The target was the bacterial peptide methionine sulfoxide reductase MsrA.

Target sequence: MKKFFLLLMALMLISCSGQEQRPINKKLKKMNIDKNNLEYIVFGGGCFWCVESCFNMLNGVDKAVSGYSGGHTKNPTYEEVCTGETGHAEVVQIAYDPQIISYEQLMEVFFFLHDPTQLNRQGNDIGTQYRSVIFYKDEAEKQKAEAALKKSEESGKWPGKYVTEFAQLEKFWPAETYHQGYYWENPNTPYCSAVVGPKIQKFKDYFGEKGWLKPEEN

Starting minibinder sequence: MDKELKKLLKELRKTQKELRKIAKKHPKGSKKVLKKEKKLLKAVARFMIRAGEVYPEKAPGFPDDFQFLRSLVGTGDADEFEKHLDEIEEKLKQ

Predicted structure:
Amino acid sequence: MKKFFLLLMALMLISCSGQEQRPINKKLKKMNIDKNNLEYIVFGGGCFWCVESCFNMLNGVDKAVSGYSGGHTKNPTYEEVCTGETGHAEVVQIAYDPQIISYEQLMEVFFFLHDPTQLNRQGNDIGTQYRSVIFYKDEAEKQKAEAALKKSEESGKWPGKYVTEFAQLEKFWPAETYHQGYYWENPNTPYCSAVVGPKIQKFKDYFGEKGWLKPEEN
Amino acid sequence: MDKELKKLLKELRKTQKELRKIAKKHPKGSKKVLKKEKKLLKAVARFMIRAGEVYPEKAPGFPDDFQFLRSLVGTGDADEFEKHLDEIEEKLKQ
């Protein structure tokens, strides 16, 4: 383990030092978001604090909003969803400009952030509310989601059978206001520091290297 | 502290004690451990709901504390679970 980790670190350093002559225009294009052409997607992959924070950092994402979807109850509260009995998943709705960031790129981030082989849990968060799920609007989006899942399976990042649920989006319920931007307001609290922060750092390291992030604003 | 909230806290601590005993006899991921973990998670949820009803001014601070408590069920770290539950109880008394 330690020798493999040190070798991986060394290979990453060698790769970084060997990266020259990358045209800026081949990275994610940094331009103003066209709010008249926003597209919206909804999915869940564990606790929505991390997913929301990471997607809000992506260039081309106008807004990622934490919420609930897929259950039978109307107007769900956080506390009700935490029982695991509403059928709702914790999800994020992402508004993005497809001229800046593609659906495929968003799904690459999605399958990076969570383990899609864990049924009705994510890491140590047990419950149907933490399930891997993609809510699609129509058949065309479902096909894109299926293709993205297949691409992730072929990458070998997550060994095992993917259990991601595909369901048609019926309603997205925004979560309570205090959940929005929760990590940024509460980075040093127990769960955020132990679980959310490390995931965000891995996300920033990987997608920052790819040039997909907004400039640091903190 | 509210009488019903005290009852829910006692049930939560009893369920955690039962899980600690089961986890000594059965491996993590076994049916017996999973069943008790789910029972404990329901007890945590009921406690959080009642705590928010009794202390609405404190409810905005509950999400991280209770999310961490739930995640500790998943880790199986019974000592840290009980330590964090004690910290939550102390915050409710303030």

All structures and binding effects described here were computed rather than measured, and may be mistaken.

The first variant changed the binder's E to F at position 37 and F to W at position 68. E37 had grazed target I126, while F68 lay against target P190 and Y191. The pair was predicted to weaken binding. F37 settled against I126 and W68 additionally reached target A194, so the contacts did not explain the loss.

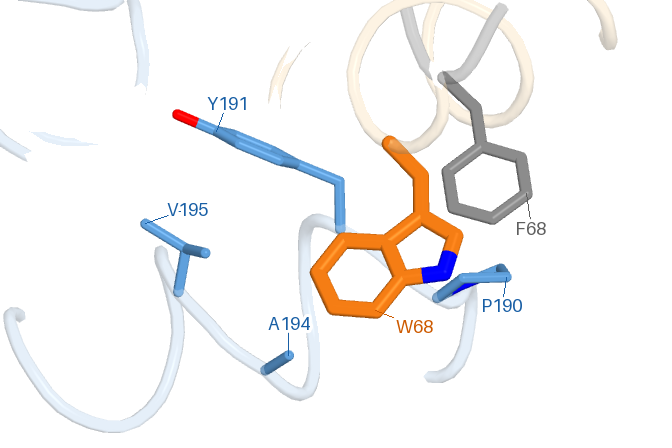
F to W at position 68 near target P190, Y191 and A194, with old side chains gray, new ones orange and target residues blue. Here and below, any dashes link polar atoms that lie close in one sampled model; the description keeps to bonds found in a majority of the models.

The next variant combined E to L at position 37, A to V at 45, D to N at 65 and G to Y at 74. A45 had rested on target T83; the others only brushed the target, G74 near R121, N124 and I126. It was predicted to bind much more weakly. Y74 pressed against those residues and V45 added target C82, but binder M48 lost target E79 and binder S71 lost target Y191. The added bulk may have displaced the binder.

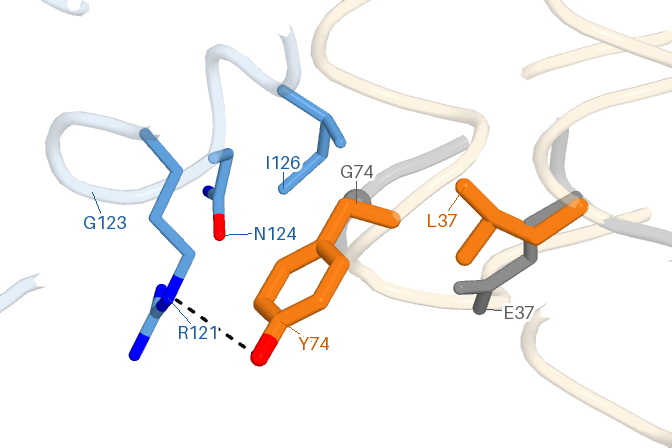
G to Y at position 74 and E to L at 37, overlaid near target R121, N124 and I126.

E to D at position 37 came with F to D at 68, replacing the side chains beside target I126 and target P190 and Y191, respectively. These substitutions were expected to reduce affinity greatly. The complex could not be modelled reliably, but a charged carboxylate would plausibly be a poor partner for the proline and tyrosine rings.

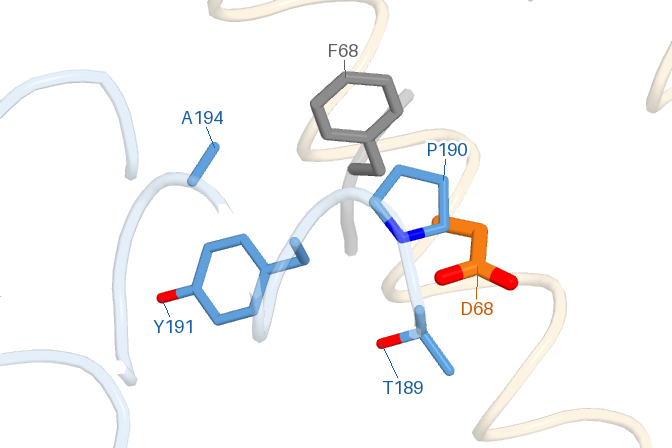
F to D at position 68 near target P190 and Y191.

Another variant carried M to Y at position 48, D to W at 64, Q to F at 67 and S to N at 71. M48 had touched target E79 and C82, and S71 target Y191. D64 had hydrogen-bonded to target Y182, T189 and the backbone of Y191 and C192, and Q67 to target Y78, D125 and Y130. The set was predicted to be very harmful. W64 and F67 still touched the target but made none of those bonds, a loss that a new bond from N71 to D125 probably could not offset.

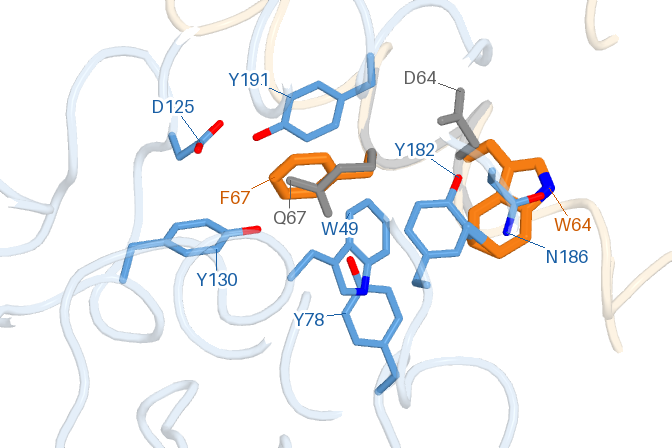
D to W at position 64 and Q to F at 67, overlaid near target W49, Y78, D125, Y130, Y182 and Y191.

P to A at position 63 was paired with F to W at 66. P63 had sat among target W49, Y78, Y178, H179 and Y182, whereas F66 had no lasting target contact. This variant was predicted to bind more tightly and became the parent sequence. A63 kept W49, Y178 and Y182, and binder P60 gained Y178. Removing proline may have relaxed the helix, although W66, still without steady contact, could have helped indirectly.

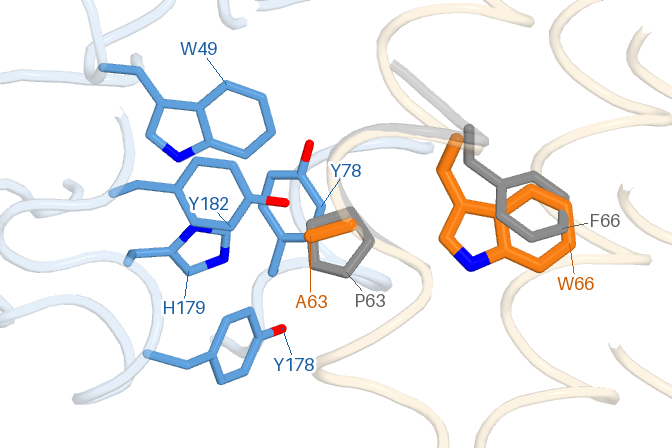
P to A at position 63 and F to W at 66, with target W49, Y78, Y178, H179 and Y182.

The new parent received M to W at position 48, A to F at 63, F to W at 68 and S to Q at 71. The old residues had touched target E79 and C82, the aromatic cluster around W49, P190 and Y191, and Y191, respectively. Binding was predicted to weaken sharply. Every new side chain reached more of the target, yet binder D64 lost target W49 and binder R70 traded its bond to target Y78 for backbone bonds. So many enlargements may have strained the fit.

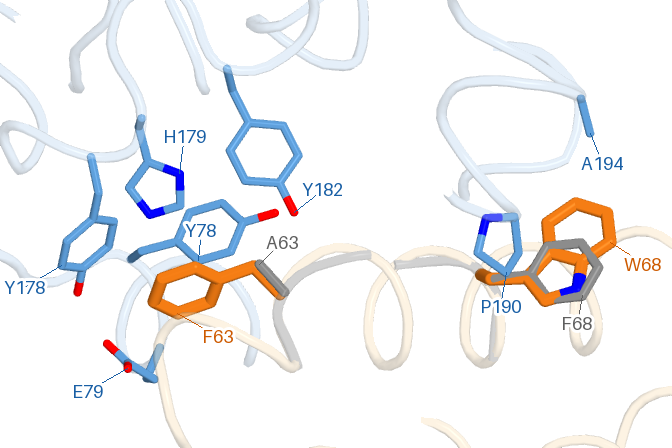
A to F at position 63 and F to W at 68, overlaid near target Y78, Y178, Y182, P190 and A194.

Next came E to A at position 37, K to P at 42, P to I at 60 and Q to L at 67. In the parent, E37 touched target I126, K42 skimmed target E85, P60 met target Y178 and Q67 made its hydrogen bonds. The combination was expected to reduce affinity. A37 and P42 made no steady contact, and L67 lay against target C47, W49 and Y191 without hydrogen bonding. Those missing bonds, or proline disturbing a helix, could account for the decline.

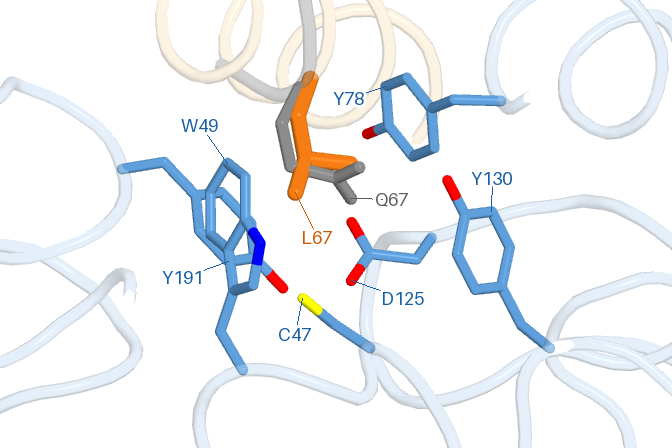
Q to L at position 67 among target C47, W49, Y78, D125, Y130 and Y191.

A further variant made D to H at position 64, F to K at 68, R to L at 70 and T to L at 75. D64 and F68 had held the target's P190 region, R70 had hydrogen-bonded to target Y78 and Y130, and T75 had touched target N124. It was predicted to bind far more weakly. Of the new residues, only L70 even grazed the target, suggesting that removing polar and aromatic anchors together undid this side of the interface.

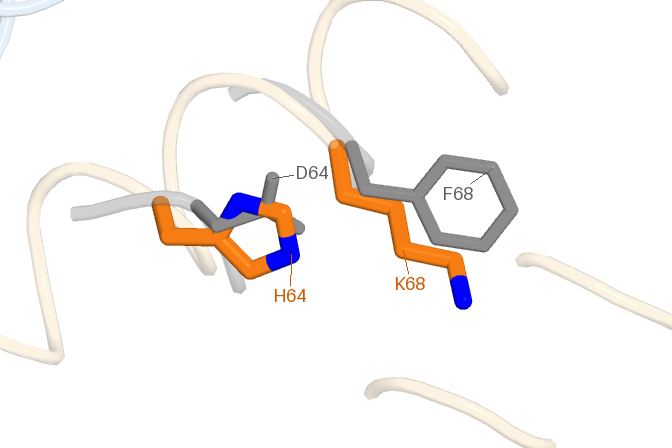
D to H at position 64 and F to K at 68, overlaid with no target residue near enough to draw.

E to K at position 53, F to Y at 68, S to Y at 71 and T to A at 75 were tried together. E53 had no stable target contact, F68 and S71 shared target Y191, and T75 met target N124. They were predicted to be harmless but brought no gain, so the parent stayed. Y68 and A75 preserved the old contacts, while Y71 extended to target N124 and V195, apparently finding room for its ring.

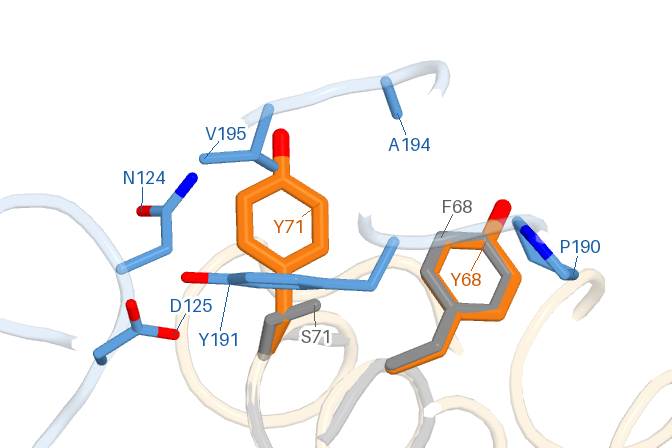
S to Y at position 71 and F to Y at 68 near target N124, P190, Y191 and V195.

The following variant had Q to I at position 67, F to I at 68, R to V at 70 and T to Q at 75. Q67 and R70 had both bonded to target Y78 and Y130, F68 had covered target P190 and Y191, and T75 had touched target N124. A large drop in affinity was expected. I67 and V70 offered only nonpolar contact, and binder M48 and I49 lost target E79. Lost hydrogen bonds probably contributed, as might the poor helix propensity of beta-branched residues.

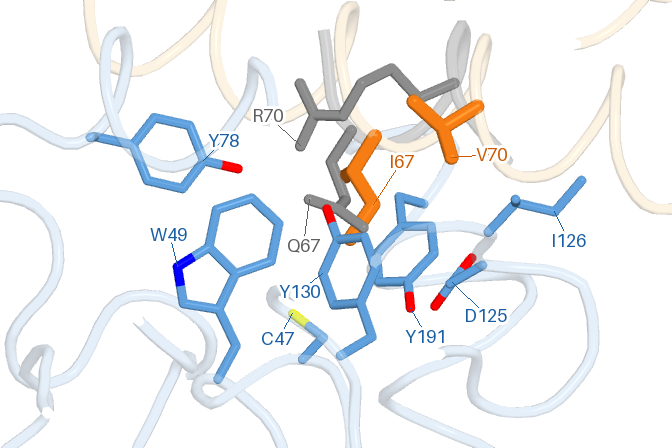
Q to I at position 67 and R to V at 70 near target W49, Y78, D125, I126 and Y130.

A to V at position 51 was then joined by A to R at 59, R to M at 70 and S to W at 71. A51 had no steady target contact, A59 brushed target E79, R70 touched target C82 besides bonding to Y78 and Y130, and S71 met target Y191. The set was predicted to strengthen binding and became the parent sequence. R59 formed salt bridges with target E79 and E176 and a hydrogen bond with target Y178. W71 spread across target N124, Y191, A194 and V195, while M70 kept only C82. Charge pairing and wider burial probably outweighed R70's lost bonds, though no substitution was tested alone.

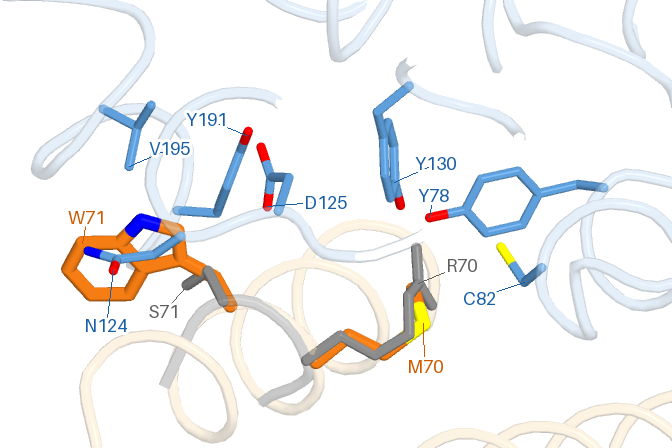
S to W at position 71 and R to M at 70 near target Y78, C82, N124, Y191 and V195.

This parent was given M to R at position 48, R to Y at 59, D to E at 64 and F to L at 68. M48 had touched target Y78, E79 and C82, R59 had made the salt bridges, and D64 and F68 had gripped the target's P190 region. The changes were predicted to be strongly harmful. R48 kept only C82, Y59 could not pair charges, and E64 missed the target C192 backbone, although L68 kept its contacts. Several losses probably added up.

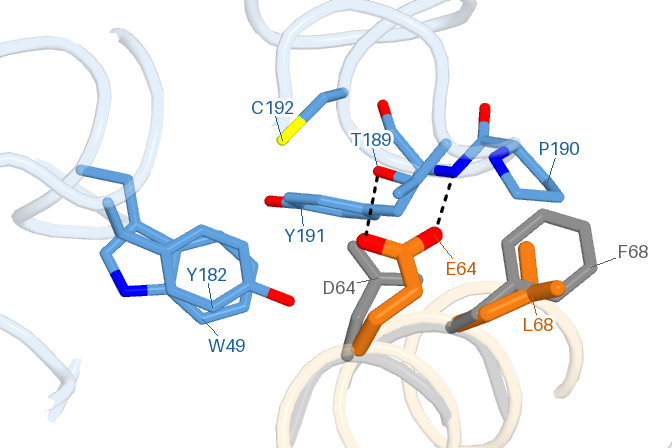
D to E at position 64 and F to L at 68 near target Y182, T189, P190, Y191 and C192.

K to R at position 42 and T to V at 75 altered a salt bridge partner of target E85 and a neighbor of target N124. Affinity was expected to stay about the same, and the parent was kept. Both interactions survived, presumably because R retained the charge and V the shape.

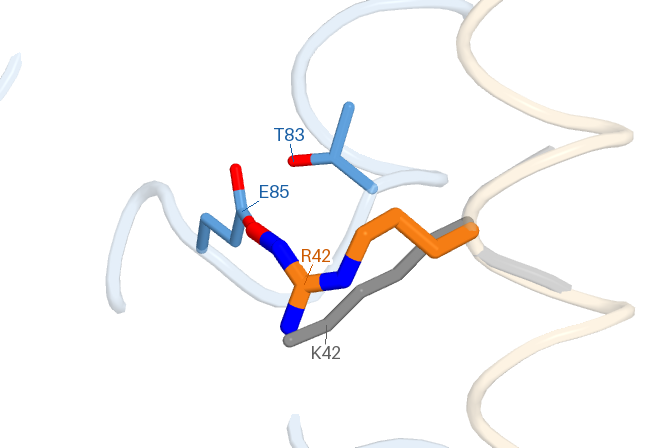
K to R at position 42 beside target T83 and E85.

Another set comprised V to I at position 44, W to Y at 71, D to N at 77 and L to M at 85. Only W71 had steadily touched the target, at N124, Y191, A194 and V195. This variant was predicted to bind about as tightly as the parent and was not adopted. Y71 lost A194 and binder Q67 lost its bond to target D125, but the smaller ring seemed to cover enough of the patch.

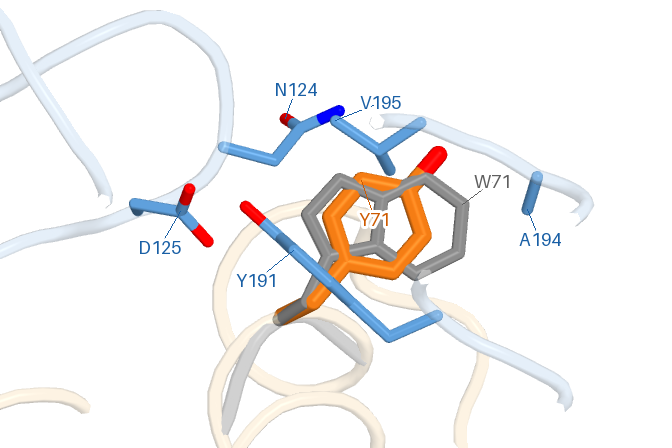
W to Y at position 71 near target N124, Y191, A194 and V195.

A to V at position 63 was combined with F to W at 68. A63 had touched target W49, Y178 and Y182, and F68 target P190 and Y191. The pair was predicted to leave binding essentially unchanged and was not kept. V63 added target Y78 and H179, and W68 took target A194 as binder W71 lost it. With binder D64 also losing its bond to target Y182, gains and losses may have cancelled.

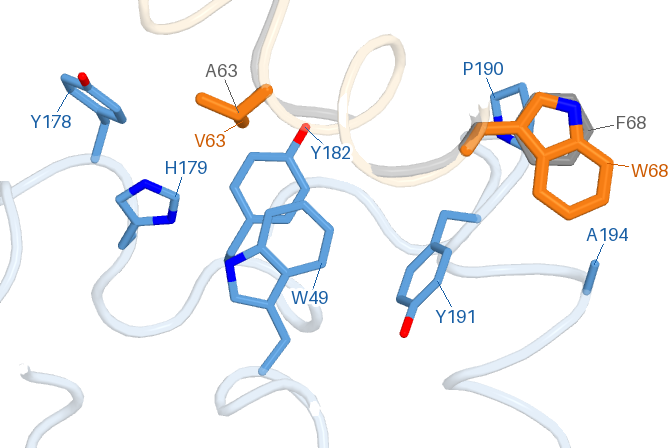
A to V at position 63 and F to W at 68 near target W49, Y178, H179, Y182, P190 and A194.

The best design carried V51, R59, A63, W66, M70 and W71, and was predicted to bind far more tightly than the starting minibinder.

Final sequence: MDKELKKLLKELRKTQKELRKIAKKHPKGSKKVLKKEKKLLKAVARFMIRVGEVYPEKRPGFADDWQFLMWLVGTGDADEFEKHLDEIEEKLKQ

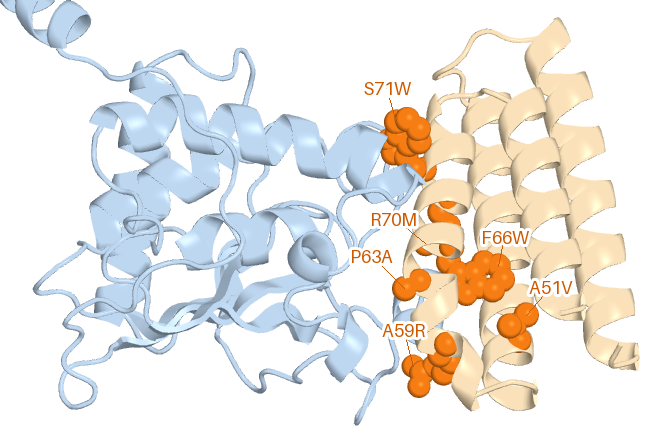
The final complex, with the target pale blue, the binder pale orange and changed side chains as orange spheres.

The predictions favored a binder with polar anchors surrounded by close-fitting nonpolar side chains, though grouped substitutions left individual roles uncertain. Binder D64 bonded to the target's T189 to C192 stretch and Q67 to target Y78, D125 and Y130; every variant replacing either was predicted to bind more weakly. Positive charges suited position 59, facing target E79 and E176, and position 42, facing target E85. The predictions also favored A or V at 63 against the target's aromatic cluster, aromatic rings at 68 and 71 around target Y191, and M at 48 and 70 beside target C82. They argued against charge at 68, nonpolar replacements for the anchors, and bulk added merely to touch more of the target.